Shaping an antibody against an immunity protein from Vulgatibacter incomptus

How does an antibody grip a patch of strands and loops where glutamates and a lysine lie among phenylalanines? Covering the rings sheds water favorably, but covering the charges is costly unless they find new partners. That is the problem posed by this site on the Immunity MXAN-0049 protein domain-containing protein of Vulgatibacter incomptus.

Target sequence: MDFTSSEAYGVPIVSARMRNALGNPPGVRFLNARIEGQDESDRYFVLLIESTVECVDESHSEFEQFTVDDPVRPDKAGQFKAFFKLVLDKAKASASGRPIFRLARFDLAIIVNADVKRAIEEARVVGAEIEEV

Starting antibody Fv: VH: QVQLQQSDAELVKPGASVKISCKASGYTFTGDKMHWAKQKPEQGLEWIGYIYPYNGDTKYNEKFKGKATLTADKSSSTAYMQLNSLTSEDSAVYFCKRNALDHWGQGTTLTVSS VL: DIQMTQSPASLSVSVGETVTITCRASENIRNYLAWYQQKQGKSPQLLVYAASRLADGVPSRFSGSGSGTQYSLKINSLQSEDFGSYYCQHYNTVPYTFGGGTRLEIK

Computed backbone of the complex, before any changes:
């Protein structure tokens, strides 16, 4: 398994193969992870994505959103619940200079640029599914 | 559950205006865009536009700019569509819908007759 | 504006048959396509979104497929409650135009 997500918090766990494919892009860190029952040849890492970019194009996207009027989670106001169509402001995404980042106000989403997508696909990693936005 | 209750059928004269209401319940009114569509007998459906009740943002099909005006009242969880300068071409059933995809109101029939 | 060409305009078929309805978009709509069923005198009901995702509560005999400019709705083993009108709609760019509709009649 070259890419998986922790159930509790959506924190990616990646293999050495996936780490090598990603290289050292700005805005990420790798922490050693030990999977119980694995030997040292099966090295895994926690992928910390430290960049968050505000680039949702709300006028062209289709979504559900938390607002201050939410009866249960008014503290989440401004965050997105779901996207039926996600459109990014490409100028803002490009201007960030971040080849991989979490989407501001919907941080379950990890956004990659074309170079990162290509590197993942060429390394033939297993467990990472990438949808074009 | 989610319910969109639209105002009653209207019979009006050419040149008049009408305001169709759509009262929402069963979800957080301000969290979703409210869309509107027109359906004429024996014709297809046309998308009119949307309003996002949270901030009042609107987007219109160009065909309906100047014809339709979309508003929302957060305090009553009600969206409105005003249609101006009515002609017989405006006779149709008008629907509100909770988002781009699903949860349609029951429809409001508008008849414009001399 | 993106044109949606839906075919056929009408069909008359028997219970138990398989039906396919198609929509062609005038440009790539990137799978942002929905299918609706509308019974006489009722509001449209969502069947499929994102070209192939079945809406909650929709029977599995309905399925959507396609990509780019060509999309289809398939109804396997037609039931008597499936008669009515069917519409596609894209939601790629505004205006979100509909297909002209397909009237499905049961023999």
């Amino acid at each position: 398994m070259d890419f998986t997500s922790s159930e509790a918090y959506g924190v990616p766990i990646v293999s050495a193969r996936m780490r090598n494919a990603l290289g050292n892009p700005p805005g990420v860190r790798f922490l050693n992870a030990r999977i119980e029952g694995q030997d040292e040849s099966d090295r895994y890492f926690v992928l910390l994505i430290e960049s968050t970019v505000e680039c949702v194009d709300e006028s062209h996207s289709e979504f559900e959103q938390f607002t201050v009027d939410d009866p249960v989670r008014p503290d989440k106001a401004g965050q997105f619940k779901a996207f039926f169509k996600l459109v990014l402001d490409k100028a803002k995404a490009s201007a960030s200079g971040r080849p991989i980042f979490r989407l501001a106000r919907f941080d379950l989403a990890i956004i990659v640029n074309a170079d990162v997508k290509r590197a993942i696909e060429e390394a033939r990693v297993v467990g990472a599914e990438i949808e074009e936005v | 559950q989610v319910q969109l209750q639209q105002s009653d059928a209207e019979l009006v004269k050419p040149g008049a205006s009408v305001k169709i209401s759509c009262k929402a319940s069963g979800y957080t009114f301000t969290g979703d865009k409210m869309h509107w569509a027109k359906q004429k007998p024996e014709q297809g459906l046309e998308w009119i536009g949307y309003i996002y009740p949270y901030n009042g943002d609107t987007k219109y099909n160009e065909k309906f700019k100047g014809k339709a005006t979309l508003t929302a009242d957060k305090s009553s969880s009600t969206a409105y569509m005003q249609l101006n300068s009515l002609t017989s071409e405006d006779s149709a059933v008008y629907f509100c819908k909770r988002n781009a995809l699903d949860h349609w109101g029951q429809g409001t029939t508008l008849t414009v007759s001399s | 504006d993106i044109q949606m060409t839906q075919s056929p305009a009408s069909l008359s078929v028997s219970v138990g048959e398989t039906v396919t309805i198609t929509c062609r978009a005038s440009e790539n709509i990137r799978n942002y396509l929905a299918w609706y069923q509308q019974k006489q005198g009722k509001s449209p009901q969502l069947l499929v979104y994102a070209a192939s995702r079945l809406a909650d509560g929709v029977p599995s005999r309905f399925s959507g497929s396609g990509s780019g400019t060509q999309y289809s709705l398939k109804i396997n083993s037609l039931q008597s409650e499936d008669f009515g009108s069917y519409y596609c709609q894209h939601y790629n760019t505004v205006p979100y135009t509909f297909g002209g509709g397909t009237r499905l009649e049961i023999k």

Every structure and effect on binding described here comes from computed models of the complex, not from measurement. Antibody residues are marked HC (heavy chain) or LC (light chain) and numbered sequentially along each chain. Each variant is built from and compared with the working design, the best so far.

Q: HC Ala100 in CDR-H3 rests against target Glu62, and LC Tyr32 in CDR-L1 against target Lys85. How does HC Ala100Phe with LC Tyr32Phe look for binding?

A: Promising: predicted binding improves, and both substitutions enter the working design. HC Phe100 keeps its contact and also reaches target Phe84, while LC Phe32 still lies against target Lys85. Added aromatic packing is a plausible cause, though neither substitution is tested alone.

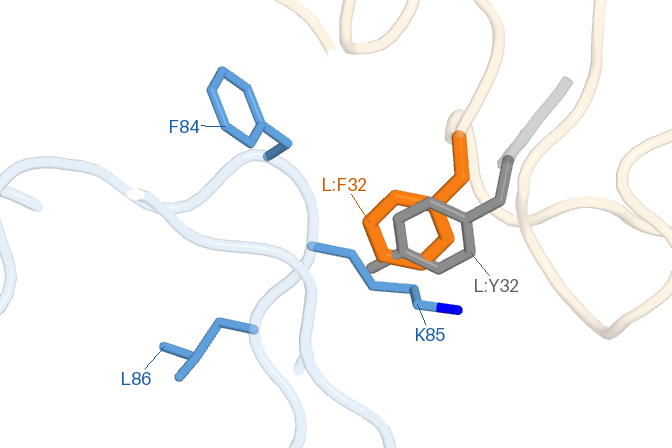
LC Tyr32Phe near target Phe84, Lys85 and Leu86, with the old side chain gray, the new one orange and target residues blue. Dashes in these pictures mark polar contacts in a single prediction; a bond that most other predictions lack is treated as absent in the text.

Q: HC Gly26 in CDR-H1 has no lasting target contact, and HC Leu101 in CDR-H3 touches target Phe84. Would HC Gly26Glu with HC Leu101Lys mature affinity?

A: No, predicted affinity stays flat, and the working design stands. HC Glu26 finds no partner, while HC Lys101 still touches target Phe84 and adds a salt bridge to target Glu64. That bridge may only repay the cost of stripping water from the charges.

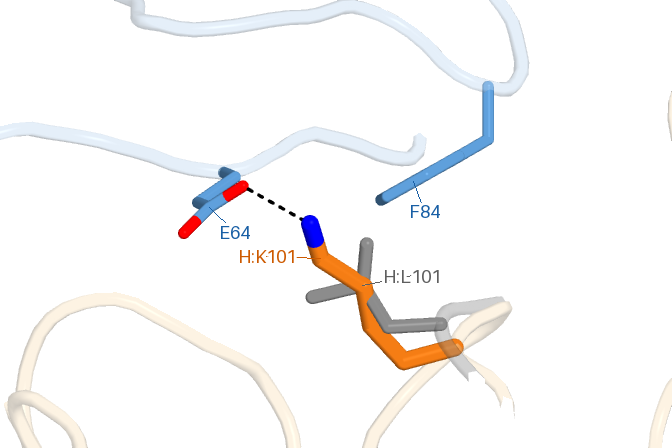
HC Leu101Lys with target Glu64 and Phe84.

Q: HC Lys33 in CDR-H1 hydrogen-bonds to the target Ser61 backbone and pairs with target Glu62. The backbone of LC Asn92 in CDR-L3 bonds to target Lys85. Would the antibody bind better or worse after HC Lys33Thr and LC Asn92Asp?

A: Far worse, by prediction. No reliable pose emerges, so the new contacts are unknown. Threonine lacks lysine's reach and charge, which may matter, but the aspartate could also contribute.

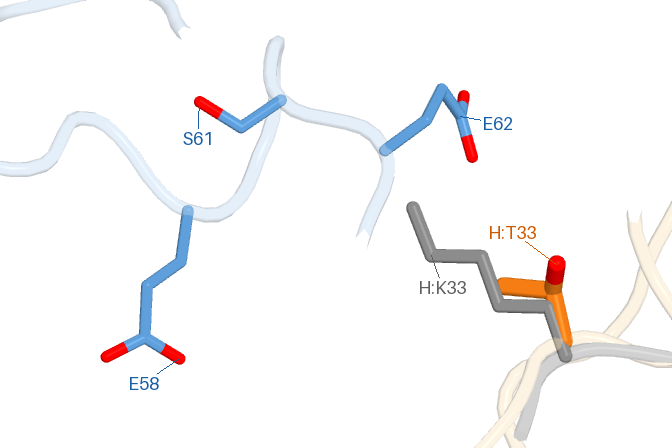
HC Lys33Thr laid onto the earlier design's pose, near target Glu58, Ser61 and Glu62.

Q: HC Thr30 in CDR-H1 hydrogen-bonds to target Thr67 and Asp69, and HC Tyr54 in CDR-H2 leans on target Thr67. How do HC Thr30His and HC Tyr54Trp change affinity?

A: They are expected to lower it sharply. The complex cannot be placed with confidence. Two larger side chains may crowd the target loop around Thr67.

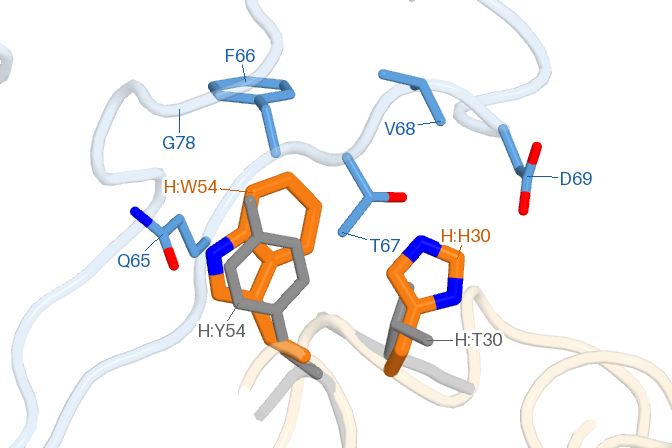
HC Thr30His and HC Tyr54Trp near target Gln65, Thr67 and Asp69.

Q: HC Leu101 touches target Phe84, while LC Val94 in CDR-L3 makes no consistent contact. Would a variant with HC Leu101Lys and LC Val94Phe be preferred over the working design?

A: Yes, it is predicted to bind better and becomes the working design. LC Phe94 settles against target His60, and HC Lys101 touches target Phe84, this time without a salt bridge. Elsewhere, HC Lys33 and HC Asp57 gain hydrogen bonds to target Ser59, and HC His35 gains one to target Glu62. HC Lys33 loses its salt bridge, and LC Tyr91 its bond to the target Phe84 backbone. Since the earlier pair containing HC Lys101 is neutral, the new ring is the likelier contributor, though it is not isolated.

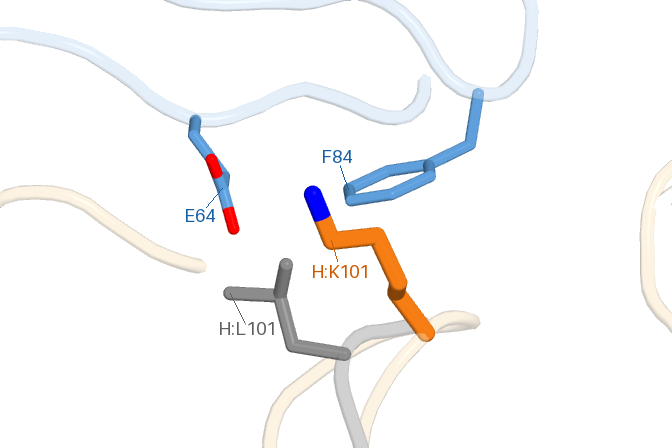
HC Leu101Lys beside target Glu64 and Phe84.

Q: HC Thr30 bonds to target Thr67 and Asp69. HC Lys33 now bonds to the target backbone at Glu58, Ser59 and Ser61 and lies against target Phe63. Is a variant with HC Thr30Arg and HC Lys33Glu predicted to be the better binder?

A: No, it is predicted to be much worse, with no dependable pose. Glutamate cannot donate hydrogen bonds to backbone carbonyls and is probably repelled by this acidic stretch. Arginine may also fit poorly in the threonine's place.

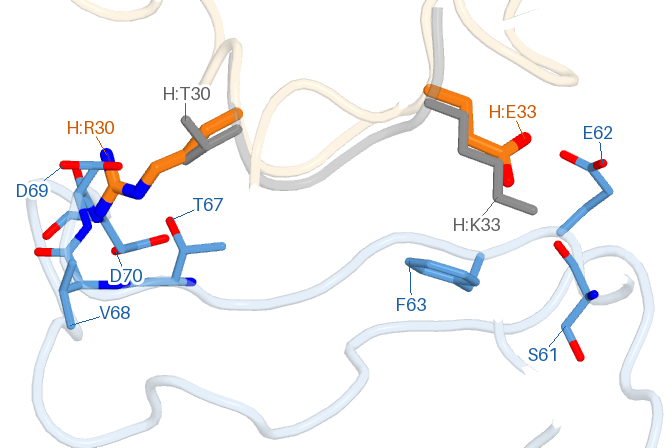
HC Lys33Glu and HC Thr30Arg laid onto the earlier design's pose, near target Ser61, Glu62, Thr67 and Asp69.

Q: LC Phe32 lies against target Lys85, and LC Tyr96 in CDR-L3 hydrogen-bonds to both target Glu62 and Lys85. How does LC Phe32Asp with LC Tyr96Arg look for binding?

A: Poor; modelled binding deteriorates greatly. LC Asp32 forms a salt bridge with target Lys85, and LC Arg96 forms one with target Glu62. However, the arginine also puts positive charge near that lysine, and three HC hydrogen-bonding residues, His35, Tyr50 and Asp57, lose bonds to the target. Repulsion and lost bonds probably outweigh the new pairs.

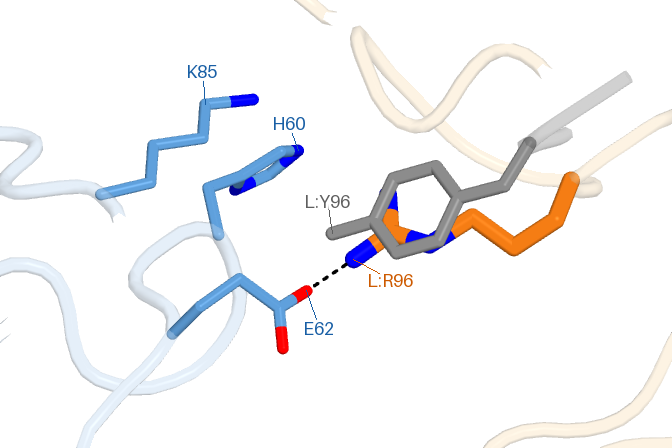
LC Tyr96Arg with target His60, Glu62 and Lys85.

Q: HC His35 in CDR-H1 bonds to target Glu62, and LC Tyr96 to target Glu62 and Lys85. Would HC His35Ile with LC Tyr96Gln count as affinity-maturing?

A: No, predicted affinity erodes severely. HC Ile35 has no stable contact, LC Gln96 bonds only to target Glu62, and HC Thr30 lets go of target Thr67. Thinner support around the target's charges may explain the loss.

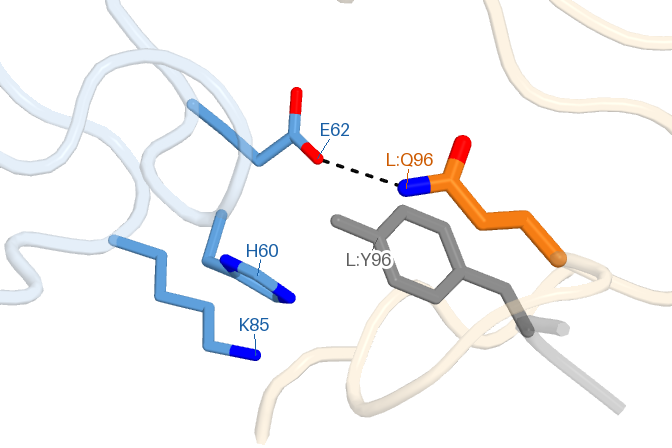
LC Tyr96Gln with target His60, Glu62 and Lys85.

Q: HC Tyr54 touches target Thr67, and HC Phe100 spans target Glu62 and Phe84. Would binding be better or worse after HC Tyr54Glu and HC Phe100Gly?

A: Much worse in the prediction, which yields no trustworthy pose. Removing both rings probably sacrifices packing, and glycine may also loosen CDR-H3.

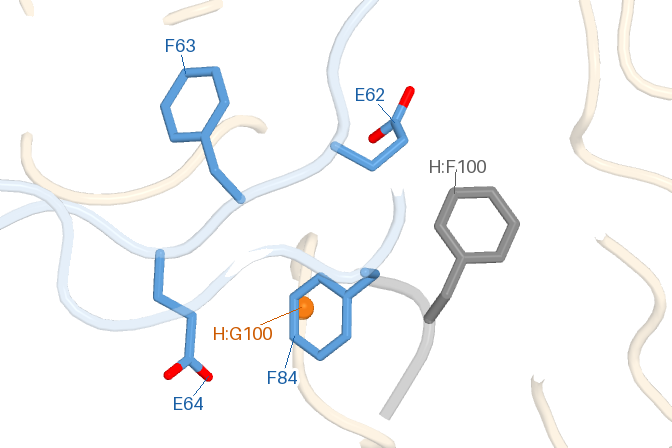
HC Phe100Gly laid onto the earlier design's pose, near target Glu62, Phe63, Glu64 and Phe84.

Q: HC Gly31 in CDR-H1 bonds backbone to backbone with target Gln65, and LC Tyr96 links target Glu62 and Lys85. How do HC Gly31Gln and LC Tyr96His change affinity?

A: They leave computed affinity about unchanged, so neither is kept. HC Gln31 retains the backbone bond and adds hydrogen bonds to target Glu64 and Lys81, while LC His96 only grazes target Glu62. A gain at one position may offset a loss at the other.

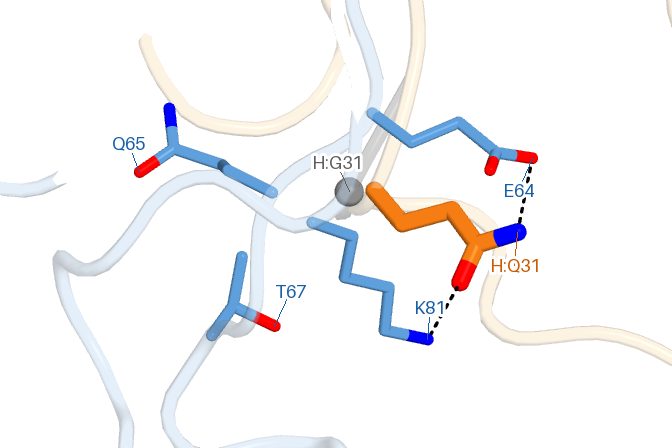
HC Gly31Gln with target Glu64, Gln65, Thr67 and Lys81.

Q: LC Phe32 and LC Tyr91, the latter in CDR-L3, both press against target Lys85. Would a variant with LC Phe32Asn and LC Tyr91Leu be preferred?

A: No, the working design is predicted to bind far better. LC Asn32 still touches target Lys85, but LC Leu91 keeps only its backbone hydrogen bond there, and LC Tyr96 loses its bond to that lysine. The rings may hold the lysine's long side chain in position.

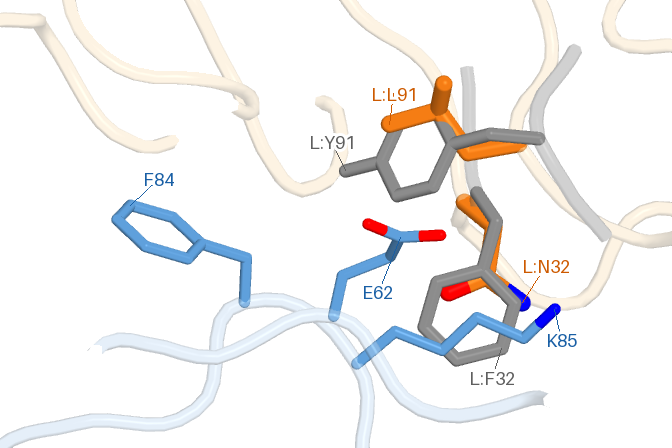
LC Tyr91Leu and LC Phe32Asn with target Glu62, Phe84 and Lys85.

Q: HC His35 bonds to target Glu62, and LC Phe32 flanks target Lys85. Does HC His35Arg with LC Phe32Gln give the better predicted binder?

A: No, it is predicted to be worse. HC Arg35 forms a salt bridge with target Glu62 and LC Gln32 still touches target Lys85, but HC Asp57 loses its bond to target Ser59. The contacts explain little here; arginine's bulk or the missing ring could be responsible.

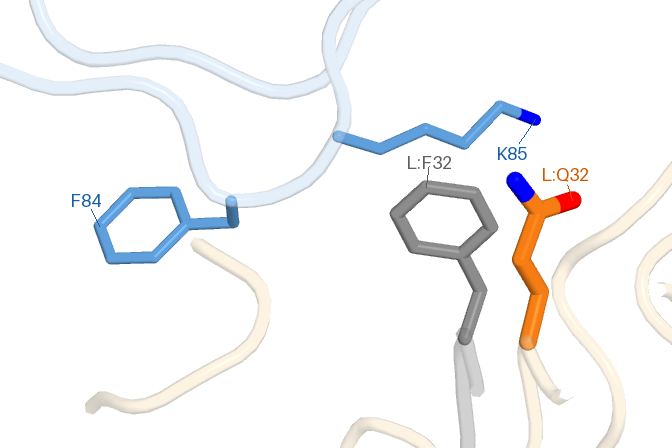
LC Phe32Gln with target Phe84 and Lys85.

Q: HC His35 bonds to target Glu62, while HC Lys59 in CDR-H2 just brushes target Ser59. How does HC His35Arg with HC Lys59Leu look?

A: Poor; predicted binding declines. HC Arg35 again pairs with target Glu62, and HC Leu59 skims target Ser59 and His60, but HC Thr30 loses hold of target Thr67. Both variants with this arginine shed contacts elsewhere, suggesting that it shifts the fit.

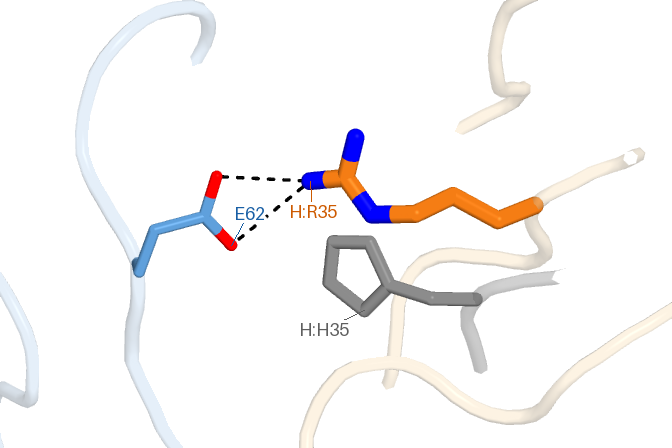
HC His35Arg with target Glu62.

Q: HC Asp32 in CDR-H1 sits near the like charge of target Glu64, and LC Phe94 rests on target His60. Would HC Asp32Asn with LC Phe94Tyr mature affinity?

A: No, modelled affinity stays level, and the working design is retained. HC Asn32 removes the like charge but hardly meets target Glu64. LC Tyr94 keeps the ring contact and bonds to the target Ser59 backbone. The contacts do not explain why these apparent gains bring no benefit.

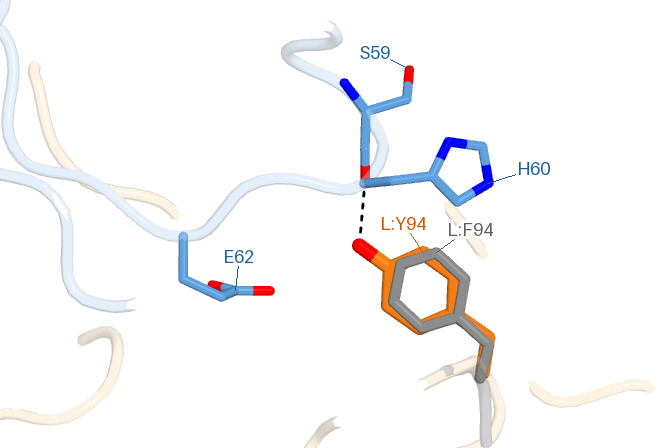
LC Phe94Tyr with target Ser59, His60 and Glu62.

Q: LC Tyr91 holds target Lys85 through packing and a backbone bond, and LC Phe94 touches target His60. Would the antibody bind better or worse after LC Tyr91Phe and LC Phe94Leu?

A: Worse, according to the prediction. LC Phe91 keeps those contacts and adds target Phe84, but LC Leu94 scarcely reaches target His60. HC His35 loses its bond to target Glu62, and HC Lys33 trades its bond to target Ser59 for a salt bridge with that glutamate. Weaker packing on target His60 is a plausible cause.

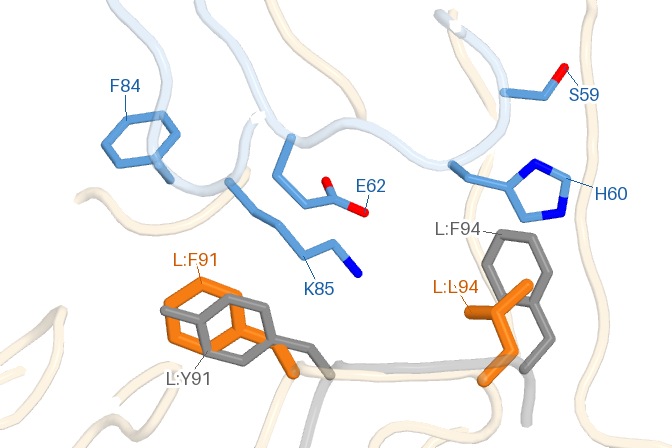
LC Tyr91Phe and LC Phe94Leu near target His60, Phe84 and Lys85.

The best design overall carries HC Ala100Phe, HC Leu101Lys, LC Tyr32Phe and LC Val94Phe. It is predicted to bind far better than the starting antibody, with moderate confidence in the modelled interface.

Final design: VH: QVQLQQSDAELVKPGASVKISCKASGYTFTGDKMHWAKQKPEQGLEWIGYIYPYNGDTKYNEKFKGKATLTADKSSSTAYMQLNSLTSEDSAVYFCKRNFKDHWGQGTTLTVSS VL: DIQMTQSPASLSVSVGETVTITCRASENIRNFLAWYQQKQGKSPQLLVYAASRLADGVPSRFSGSGSGTQYSLKINSLQSEDFGSYYCQHYNTFPYTFGGGTRLEIK

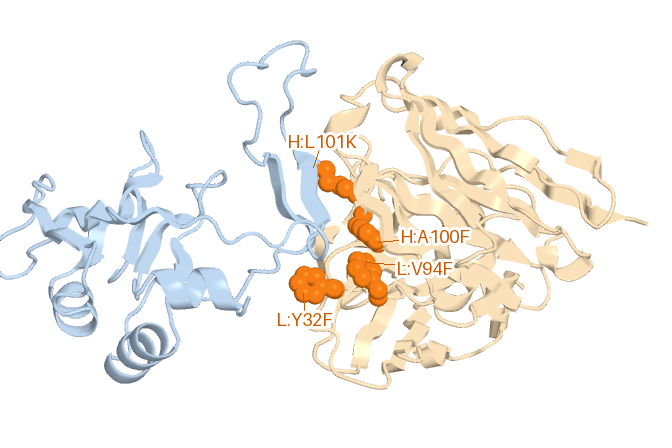
The whole final complex, with the target pale blue, the antibody pale orange and side chains that differ from the start as orange spheres.

The predictions favor aromatic packing backed by well-placed hydrogen bonds, although paired substitutions make each position's role an inference. Rings are favored at HC 100 against target Glu62 and Phe84, at HC 54 against target Thr67, at LC 94 against target His60, and at LC 32 and LC 91 around target Lys85. The preferred polar partners are HC Lys33 for the target backbone, compact HC Thr30 for target Thr67 and Asp69, HC His35 for target Glu62, and LC Tyr96 between target Glu62 and Lys85. There appears to be room for leucine or lysine at HC 101, for tyrosine at LC 94, and for LC His96 alongside HC Gln31.

The predictions disfavor replacing HC Lys33, enlarging HC Thr30, and exchanging interface rings for nonaromatic side chains, even when the exchange offers a new salt bridge.